Designing an antibody Fv against a Bacillaceae HPr family protein

The target was a phosphocarrier protein of the HPr family from Bacillaceae, possibly a single domain of the full protein. The site was a largely hydrophobic face of its β-sheet, together with the N-terminus and neighbouring loops. Every structure and outcome described here was computed, and none was measured.

Target sequence: MKVIQSKSFTYKEPINLEKVYQLFNKVKSYQSNLFLCKNGLFTKGKTLVSLVSFFLTLRKGDSFVLILEGIDADQAVEVLADF

Starting Fv: VH: EVQLQESGPSLVKPSQTLSLTCSVTGDSFTGGAWSWIRKFPGNKLEYMGYISNGDKTEYHPSLKSRISITRDTSKNQHYLQLSSVTTEDTATYYCANGNLYYWGEGTLVTVSA VL: DIVLTQSPATLSVTPGDSVSLSCRASQSVNVILHWYQQKSHESPRLLIKYAQLLMSGIPSRFSGSGSGTDFTLSINSVETEDFGMYFCQQARYSPVTFGGGTKLEIK

A model of the two together, with the target as the first chain:
């Protein structure tokens, strides 16, 4: 379904806050909403603080999912290719 | 609040084309994605497909040869066409928005000789 | 296609009971699983998306859990308005698929 796009990740190294900031700004230019999920925990990516807080909860080896939902999700998901 | 309403014939003969209209009111039609879902006798739901910006479509693979979803943004309507119907296409047809949050009331379409 | 198996097919309860409805996916759908309620002569209503996110206006007695292949919809203290059909739906893989439903009925 093109209005819901997702990408799975494994957390391998300490968070790069610049990458999180770039993610937030790039996604903000789309109409799609960002959601973040780890081990069934669910976070809405409405603010930079919420994104940073989510990434600060991760431990090496954790799996997490970024979800984009919206009319342009199939375009917005390309932002995740370099993350 | 967004409202959706299906309209079209309730009876279609085998081999004909089923044609339905979904009218959307209350919110911006432009920039949205619009879906069709059907419920068969016995409560089985099937996602049929959707249309989005730039008239991009995605269809259920089993329907791809027979289905067409189109839209007219000036009328705030989107349309379902399903060709070569059989009695197995008898179902209640729903239109919905792209994330399936808003649903129409549904319309029963019976395919019978 | 991802098959979603809901159990039980029918669940008969008295108002005030607490219940759990199961949805099992044939492959992992991660958390991209949604729950709908459909009462007689009504359209489906989205209750929960992404396994656990309760939609606005849905009573807090509803909750969802699970990830991967095993998911649960829970209703604490069933109300008379809760009787009807419940469907799970996955949206991780095309085609989007629904479960066969669980009927919640009065005992």
């Amino acid at each position: 379904m093109k209005v819901i796009q997702s990408k799975s990740f494994t957390y391998k190294e300490p968070i790069n806050l610049e990458k999180v900031y770039q993610l937030f700004n790039k996604v903000k230019s789309y109409q799609s909403n960002l959601f973040l999920c780890k081990n069934g925990l669910f976070t809405k990516g409405k603010t930079l603080v919420s994104l940073v807080s989510f990434f600060l909860t991760l431990r090496k080896g954790d799996s997490f999912v970024l979800i984009l939902e919206g009319i342009d999700a199939d375009q917005a998901v390309e932002v995740l290719a370099d993350f | 609040e967004v409202q959706l309403q299906e309209s079209g014939p309730s009876l279609v003969k085998p081999s004909q084309t089923l044609s339905l209209t979904c009218s959307v009111t209350g919110d911006s039609f432009t920039g949205g994605a619009w879906s069709w879902i059907r419920k068969f006798p016995g409560n089985k739901l099937e996602y049929m497909g959707y249309i989005s910006n730039g008239d991009k479509t995605e269809y259920h693979p089993s329907l791809k040869s027979r289905i067409s979803i189109t839209r007219d943004t000036s009328k705030n309507q989107h349309y379902l066409q399903l060709s070569s119907v059989t009695t197995e296409d008898t179902a209640t047809y729903y239109c919905a928005n792209g994330n399936l949050y808003y649903w129409g009331e549904g319309t029963l379409v019976t395919v019978s000789a | 296609d991802i098959v979603l198996t809901q159990s039980p097919a029918t669940l008969s309860v008295t108002p005030g009971d607490s219940v759990s409805l199961s949805c099992r996916a044939s492959q992992s759908v991660n958390v991209i699983l949604h729950w709908y309620q459909q009462k007689s002569h009504e359209s489906p209503r989205l209750l929960i998306k992404y396994a656990q996110l309760l939609m606005s206006g849905i009573p807090s007695r509803f909750s969802g859990s699970g990830s991967g292949t095993d998911f649960t919809l829970s209703i604490n203290s069933v109300e008379t308005e809760d009787f009807g059909m419940y469907f799970c739906q996955q949206a991780r893989y095309s085609p989007v698929t629904f479960g066969g439903g669980t009927k919640l009925e009065i005992k």

Numbering runs sequentially along each chain, without an antibody numbering scheme. In the starting model, light-chain Tyr50 in CDR-L2 lay against the target's Ile4, Phe35, Phe42 and Ile67 and hydrogen-bonded to its Glu69, which also formed a salt bridge with light-chain Lys49. CDR-L1 covered the target's Cys37, Val65 and Ile67, while the heavy chain met Met1, Lys2 and Ile71.

Predicted binding improved with light-chain Ala91→Ile. In CDR-L3, the alanine had only grazed the target's Ile4, whereas isoleucine packed against both Ile4 and Met1, plausibly filling spare hydrophobic space. Heavy-chain Tyr101 also gained a hydrogen bond to the target's Glu69. The substitution was carried forward.

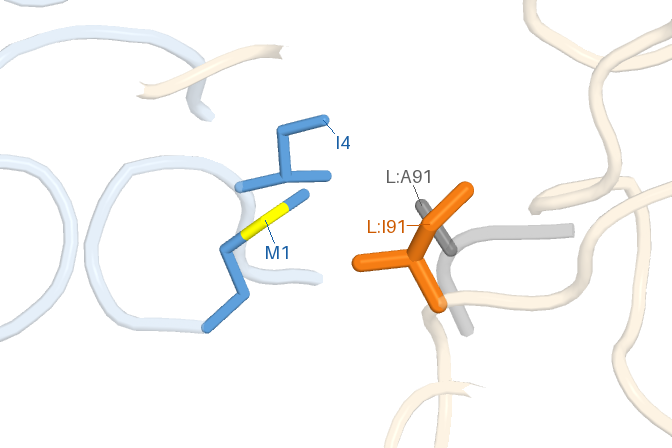
Light-chain Ala91→Ile beside target Met1 and Ile4, with the old side chain gray, the new one orange and target residues blue. Dashes in these pictures mark polar contacts in a single prediction; the discussion ignores those that don't recur across predictions.

With heavy-chain Gly31→Asn/Tyr101→Phe, modelled binding deteriorated relative to the best design so far. Phenylalanine in CDR-H3 still lay against the target's Glu69 but had no hydroxyl to bond with it, and heavy-chain Asn99 lost its hydrogen bond to that residue too. Asn31 in CDR-H1 made no consistent contact. A less well satisfied carboxylate was the likely cost, although the substitutions came together. Neither was kept.

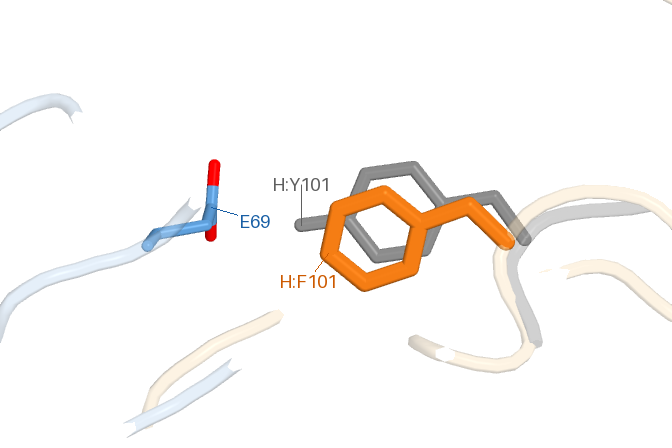
Heavy-chain Tyr101→Phe beside target Glu69.

The computed effect of heavy-chain Tyr50→Pro with light-chain Leu53→Thr was strongly negative, and no reliable complex emerged. The tyrosine, in CDR-H2, had rested on the target's Lys2 and hydrogen-bonded to its backbone, while the leucine, in CDR-L2, had covered Phe35 and Phe42. Proline cannot make that bond and may distort the local backbone, and threonine offers less hydrophobic surface. Either could have been responsible, and both were dropped.

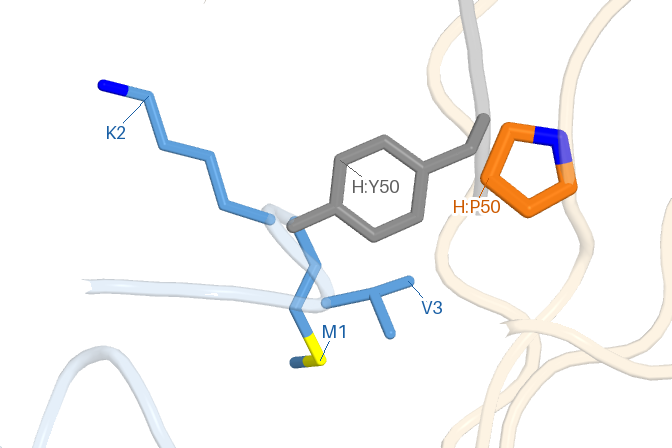
Heavy-chain Tyr50→Pro near target Met1, Lys2 and Val3.

When heavy-chain Gly32→Gln/Ser52→Lys and light-chain Ile91→Ala/Arg92→Glu were applied, binding was predicted to strengthen. In CDR-H2, Ser52 had merely brushed the target's Ile71, but lysine packed against it, hydrogen-bonded to its backbone and formed a salt bridge with Asp74. In CDR-L3, Glu92 hydrogen-bonded to the target's Ser6, where arginine had only skimmed Ser8. Heavy-chain Gln32 stayed peripheral.

The restored light-chain Ala91 kept contact with the target's Met1 but gave up Ile4, which heavy-chain Asn99 now touched in place of its hydrogen bond to Glu69. Heavy-chain Tyr47 left Met1, and heavy-chain Tyr50 lost its bond to the Lys2 backbone. The new polar contacts probably outweighed these losses, though no single substitution could be credited. All were carried forward.

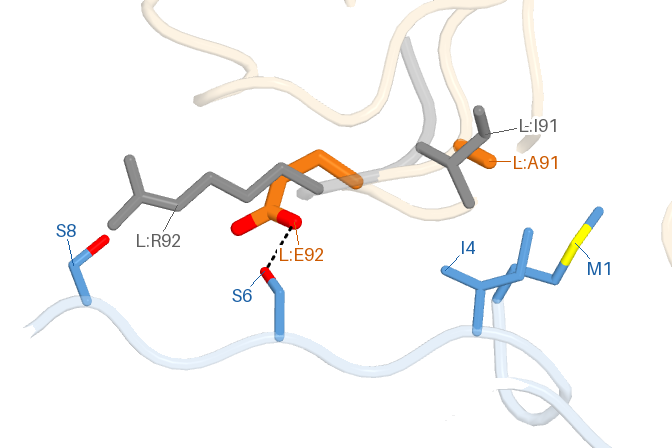
Light-chain Ile91→Ala/Arg92→Glu with target Met1, Ile4, Ser6 and Ser8.

Predicted binding was impaired by heavy-chain Asn53→Gly with light-chain Val96→Ser. Glycine in CDR-H2 lost a marginal contact with the target's Ile71, and serine in CDR-L3 still touched Met1, though with a smaller, polar side chain. Despite some new packing elsewhere, heavy-chain Asn99 left the target's Ile4 and heavy-chain Tyr101 left Glu69, so the cost may have been an indirect loosening of CDR-H3. The pair was discarded.

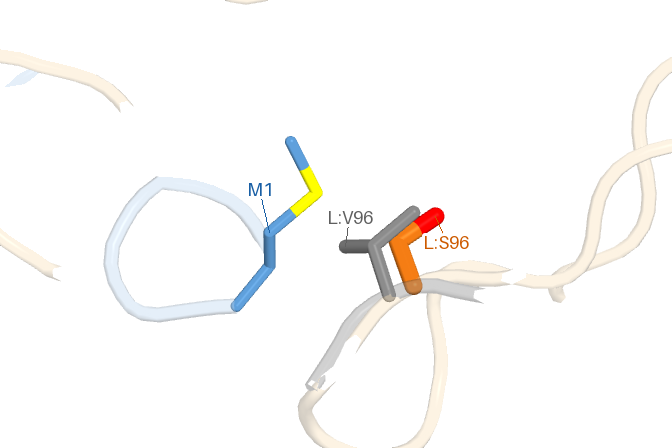
Light-chain Val96→Ser beside target Met1.

With light-chain Asn30→Leu/Gln52→Ala/Leu53→Met, modelled binding improved over the best design so far. Leucine in CDR-L1 traded a hydrogen bond to the target's Ser8 and contact with Val65 for packing against Ser8, and neighbouring Val31 settled onto the target's Cys37. In CDR-L2, Ala52 largely withdrew from the target's Gly40 and Phe42, while Met53 reached Phe35 as well as Phe42. Better nonpolar coverage of the sheet was a reasonable explanation for the group, which was retained.

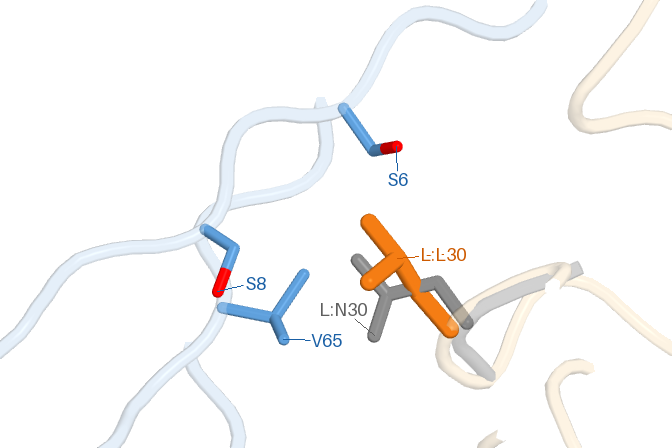
Light-chain Asn30→Leu with target Ser6, Ser8 and Val65.

Heavy-chain Asn99→Asp with light-chain Leu30→Phe/Tyr50→Glu had a strongly negative predicted effect, leaving no dependable model of the complex. Glutamate removed the ring that had covered the target's hydrophobic patch and would have put a negative charge near Glu69. Aspartate added another where asparagine had touched the target's Ile4, and phenylalanine might have crowded Ser8. Repulsion and lost packing were plausible causes, and the design was set aside.

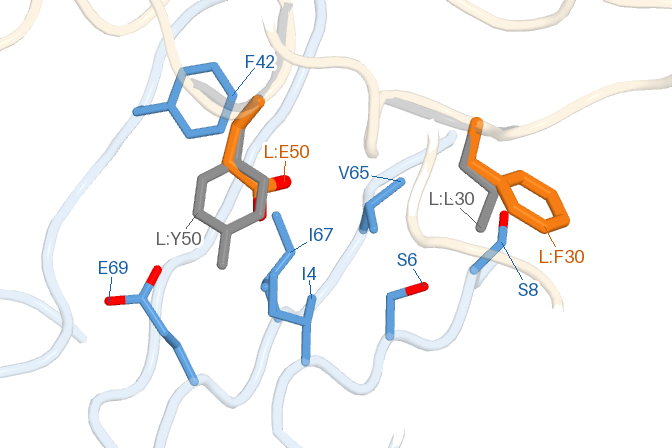
Light-chain Tyr50→Glu/Leu30→Phe overlaid on the earlier design's pose, with target Ile4, Ser6, Ser8, Phe42, Val65, Ile67 and Glu69.

When heavy-chain Gly31→Asn was applied alone, binding was expected to stay about the same. The asparagine only grazed the target's Gln31 and Ile71, much as glycine had grazed Ile71, and light-chain Leu30 picked up the target's Val65. This pointed to Tyr101→Phe as the costly member of the earlier pair, although the background had since changed. Glycine stayed.

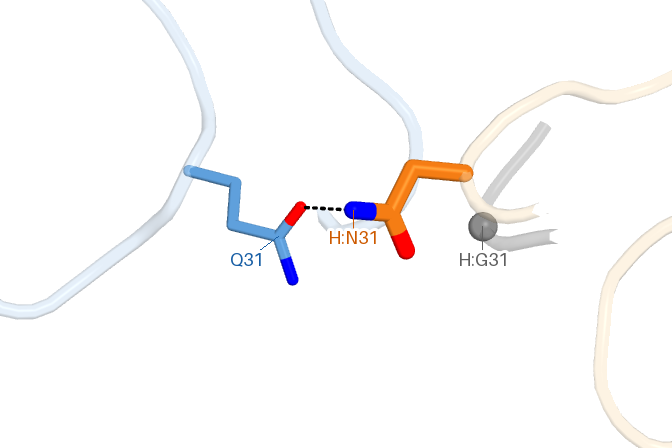
Heavy-chain Gly31→Asn near target Gln31.

Computed binding was impaired by heavy-chain Gly98→Gln with light-chain Ala52→Val. Both side chains turned glancing contacts into packing, glutamine in CDR-H3 against the target's Val3 and valine against Gly40 and Phe42. However, heavy-chain Tyr50, Asn99 and Leu100 lost their respective contacts with the target's Lys2, Ile4 and Met1. The added bulk may have nudged the heavy chain off the N-terminal segment. Neither substitution was kept.

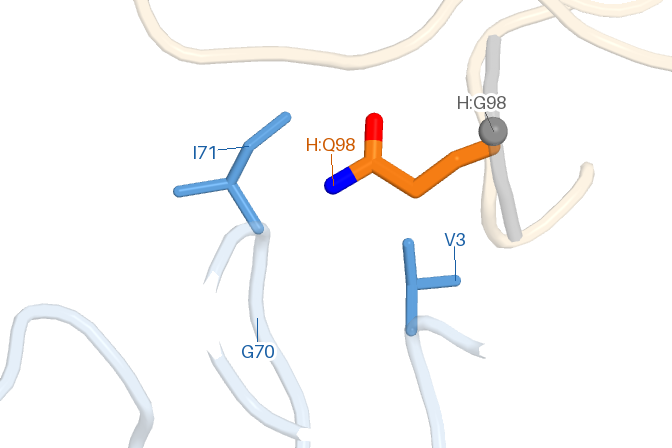
Heavy-chain Gly98→Gln with target Val3, Gly70 and Ile71.

With light-chain Glu92→Gln, predicted binding held steady against the best design so far. The amide hydrogen-bonded to the target's Ser6 as the carboxylate had, suggesting that this contact needed a polar partner but no charge. Glutamate was retained.

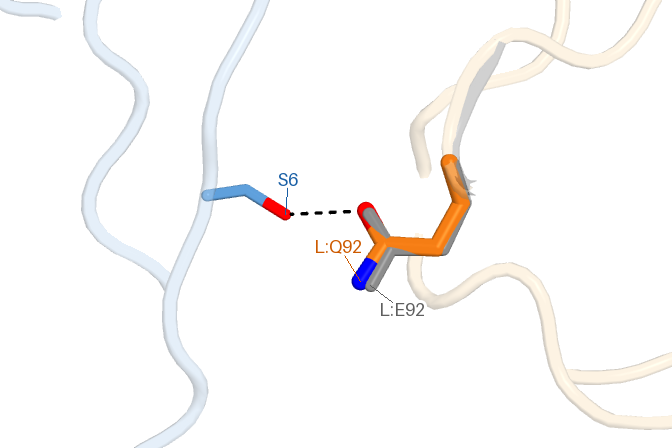
Light-chain Glu92→Gln beside target Ser6.

The modelled effect of light-chain His34→Lys/Tyr50→Lys/Ala52→Ser was severely negative, with no trustworthy placement of the Fv. His34 in CDR-L1 had been just within reach of the target's Ile4, and Ala52 was similarly marginal. Lysine at position 50 might in principle have paired with the target's Glu69, but it could hardly replace a ring spanning Ile4, Phe35, Phe42 and Ile67. Charges against that greasy surface probably hurt, and the design was dropped.

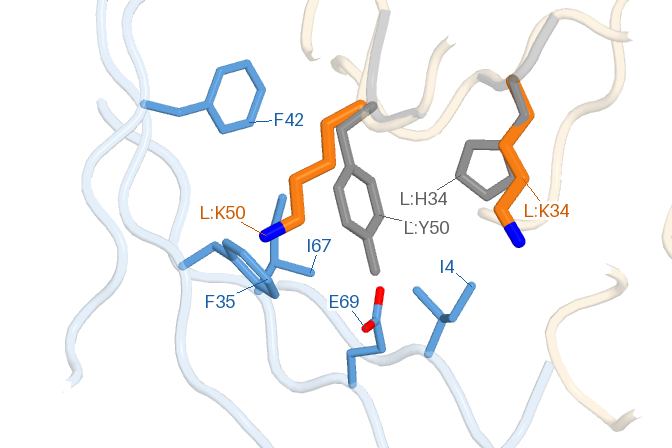
Light-chain Tyr50→Lys/His34→Lys overlaid on the earlier design's pose, with target Ile4, Phe35, Phe42, Ile67 and Glu69.

When heavy-chain Asn99→Gln and light-chain Met53→Gln were applied, binding was predicted to strengthen. Longer by a methylene, Gln99 packed against the target's Val3 and Glu69 as well as Ile4. Gln53 kept the target's Phe42 but lost Phe35. Light-chain Leu30 gained the target's Val65, and light-chain Tyr50 kept its hydrogen bond to Glu69 without packing against it. The extra reach in CDR-H3 was the likelier benefit, though it was not isolated. Both were carried forward.

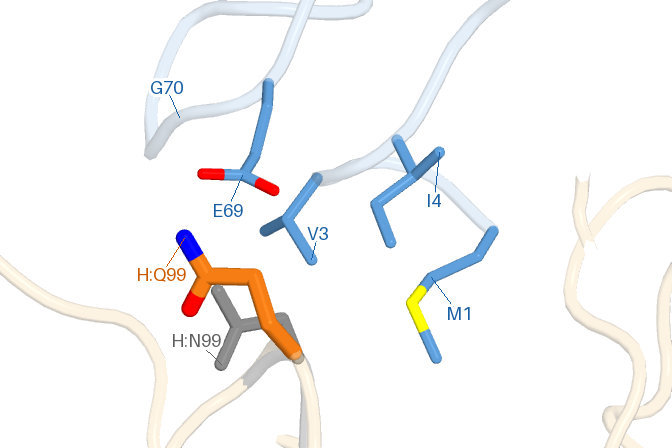
Heavy-chain Asn99→Gln with target Met1, Val3, Ile4, Glu69 and Gly70.

Predicted binding was badly impaired by heavy-chain Tyr50→Leu/Leu100→Lys with light-chain Leu30→Val/Tyr50→Asp, and the complex could not be modelled with confidence. The heavy-chain residues had covered the target's Lys2 and Met1, and light-chain Leu30 had touched Ser8 and Val65. Aspartate again took away the central ring and would have brought a like charge toward the target's Glu69. That loss was a recurring suspect, but always amid other changes. None was retained.

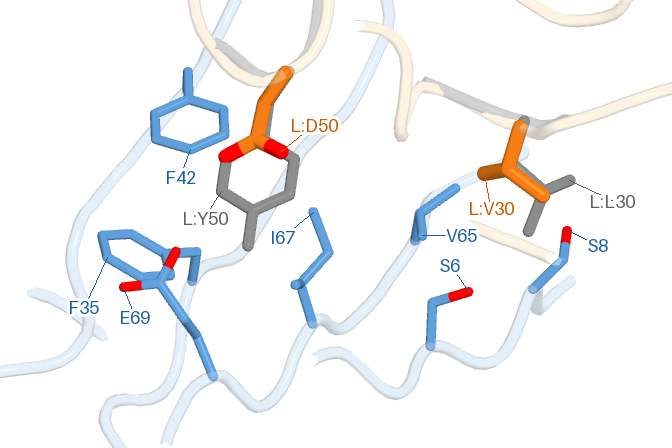
Light-chain Tyr50→Asp/Leu30→Val overlaid on the earlier design's pose, with target Ser6, Ser8, Phe35, Phe42, Val65, Ile67 and Glu69.

With light-chain Lys49→Phe, computed binding fell far below that of the best design so far, and no credible complex remained. This framework lysine had formed the salt bridge with the target's Glu69. Phenylalanine would have left the carboxylate without its counter-charge, beside a bulky nonpolar ring. Here a single substitution accounted for the loss, and lysine stayed.

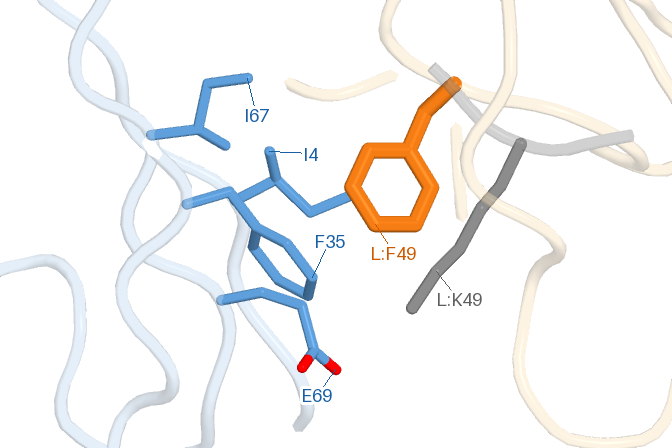
Light-chain Lys49→Phe with target Ile4, Phe35, Ile67 and Glu69.

The predicted effect of heavy-chain Thr30→Lys with light-chain Ser94→Asp was neutral. Lysine in CDR-H1 lost the threonine's faint contact with the target's Ile71, while aspartate in CDR-L3 hydrogen-bonded to the backbone of Met1, which serine had only brushed. A bond at the rim may have gained little over one to water. The pair was not adopted.

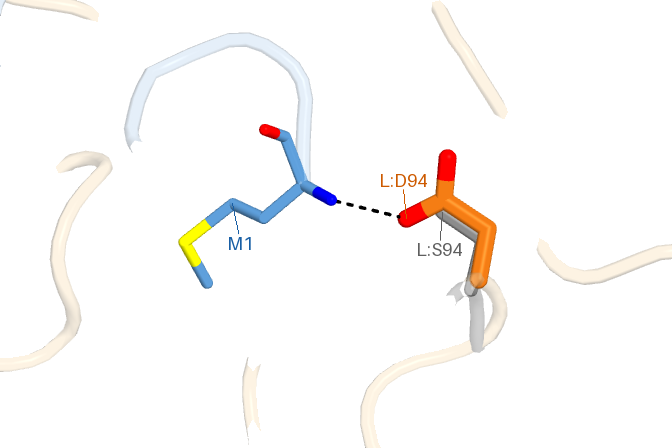
Light-chain Ser94→Asp beside target Met1.

When heavy-chain Tyr101→Leu was applied, binding was expected to weaken. Leucine lost both the hydrogen bond and the packing with the target's Glu69, and heavy-chain Gln99 slipped off Ile4, although light-chain Tyr50 regained packing against Glu69. Together with the phenylalanine design, this suggested that the tyrosine's hydroxyl mattered. Tyrosine was kept.

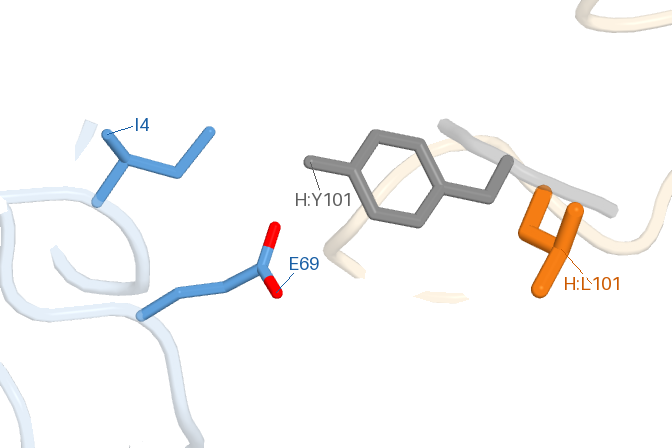
Heavy-chain Tyr101→Leu with target Ile4 and Glu69.

Modelled binding was severely impaired by heavy-chain Lys52→Asn/Gln99→His/Tyr101→Lys with light-chain Lys49→Asn, which gave no reliable complex. The substitutions removed the lysines that had paired with the target's Asp74 and Glu69, and replaced the CDR-H3 residues lying against Val3, Ile4 and Glu69. The new lysine at heavy-chain position 101 evidently did not make up for this, though the individual costs could not be separated. The design was discarded.

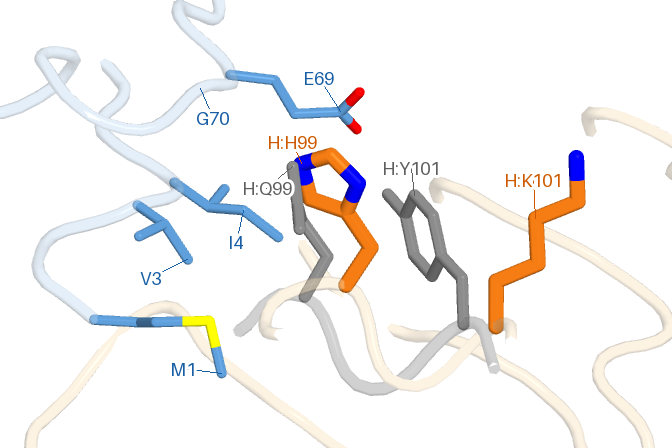
Heavy-chain Gln99→His/Tyr101→Lys overlaid on the earlier design's pose, with target Met1, Val3, Ile4, Glu69 and Gly70.

The best design overall carried heavy-chain Gly32→Gln/Ser52→Lys/Asn99→Gln and light-chain Asn30→Leu/Gln52→Ala/Leu53→Gln/Arg92→Glu. Its predicted binding was far better than that of the starting Fv, and its interface was modelled with confidence.

Final Fv: VH: EVQLQESGPSLVKPSQTLSLTCSVTGDSFTGQAWSWIRKFPGNKLEYMGYIKNGDKTEYHPSLKSRISITRDTSKNQHYLQLSSVTTEDTATYYCANGQLYYWGEGTLVTVSA VL: DIVLTQSPATLSVTPGDSVSLSCRASQSVLVILHWYQQKSHESPRLLIKYAAQLMSGIPSRFSGSGSGTDFTLSINSVETEDFGMYFCQQAEYSPVTFGGGTKLEIK

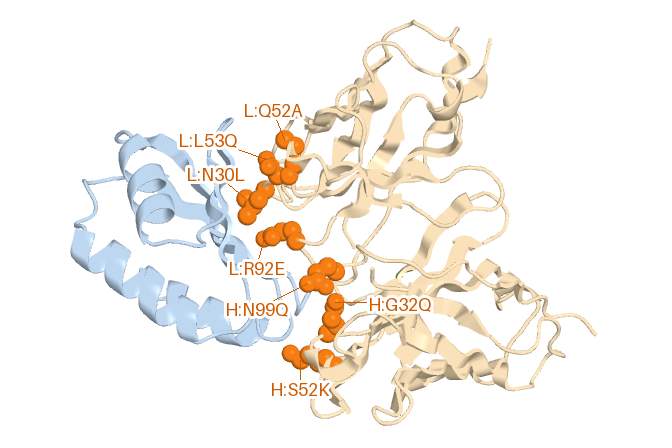
The final complex, with the target pale blue, the binder pale orange and side chains that differ from the start as orange spheres.

The predictions favored, above all, a binder that satisfied the target's Glu69 while covering the hydrophobic patch beside it. That meant a positive charge at light-chain position 49, a hydrogen-bonding tyrosine at heavy-chain position 101, and another tyrosine at light-chain position 50, lying across the target's Ile4, Phe35, Phe42 and Ile67.

Around this core, on the evidence of grouped substitutions, the models preferred lysine at heavy-chain position 52 for the target's Ile71 and Asp74, glutamine at heavy-chain position 99 for Val3 and Ile4, and aliphatic residues in CDR-L1 for Cys37, Val65 and Ile67. Glutamate or glutamine at light-chain position 92 served the target's Ser6, and nonpolar residues at heavy-chain position 100 and light-chain positions 91 and 96 covered Met1. The predictions argued against removing the partners of Glu69, putting either charge in place of light-chain Tyr50, and, less certainly, adding bulk at heavy-chain position 98 or light-chain position 52.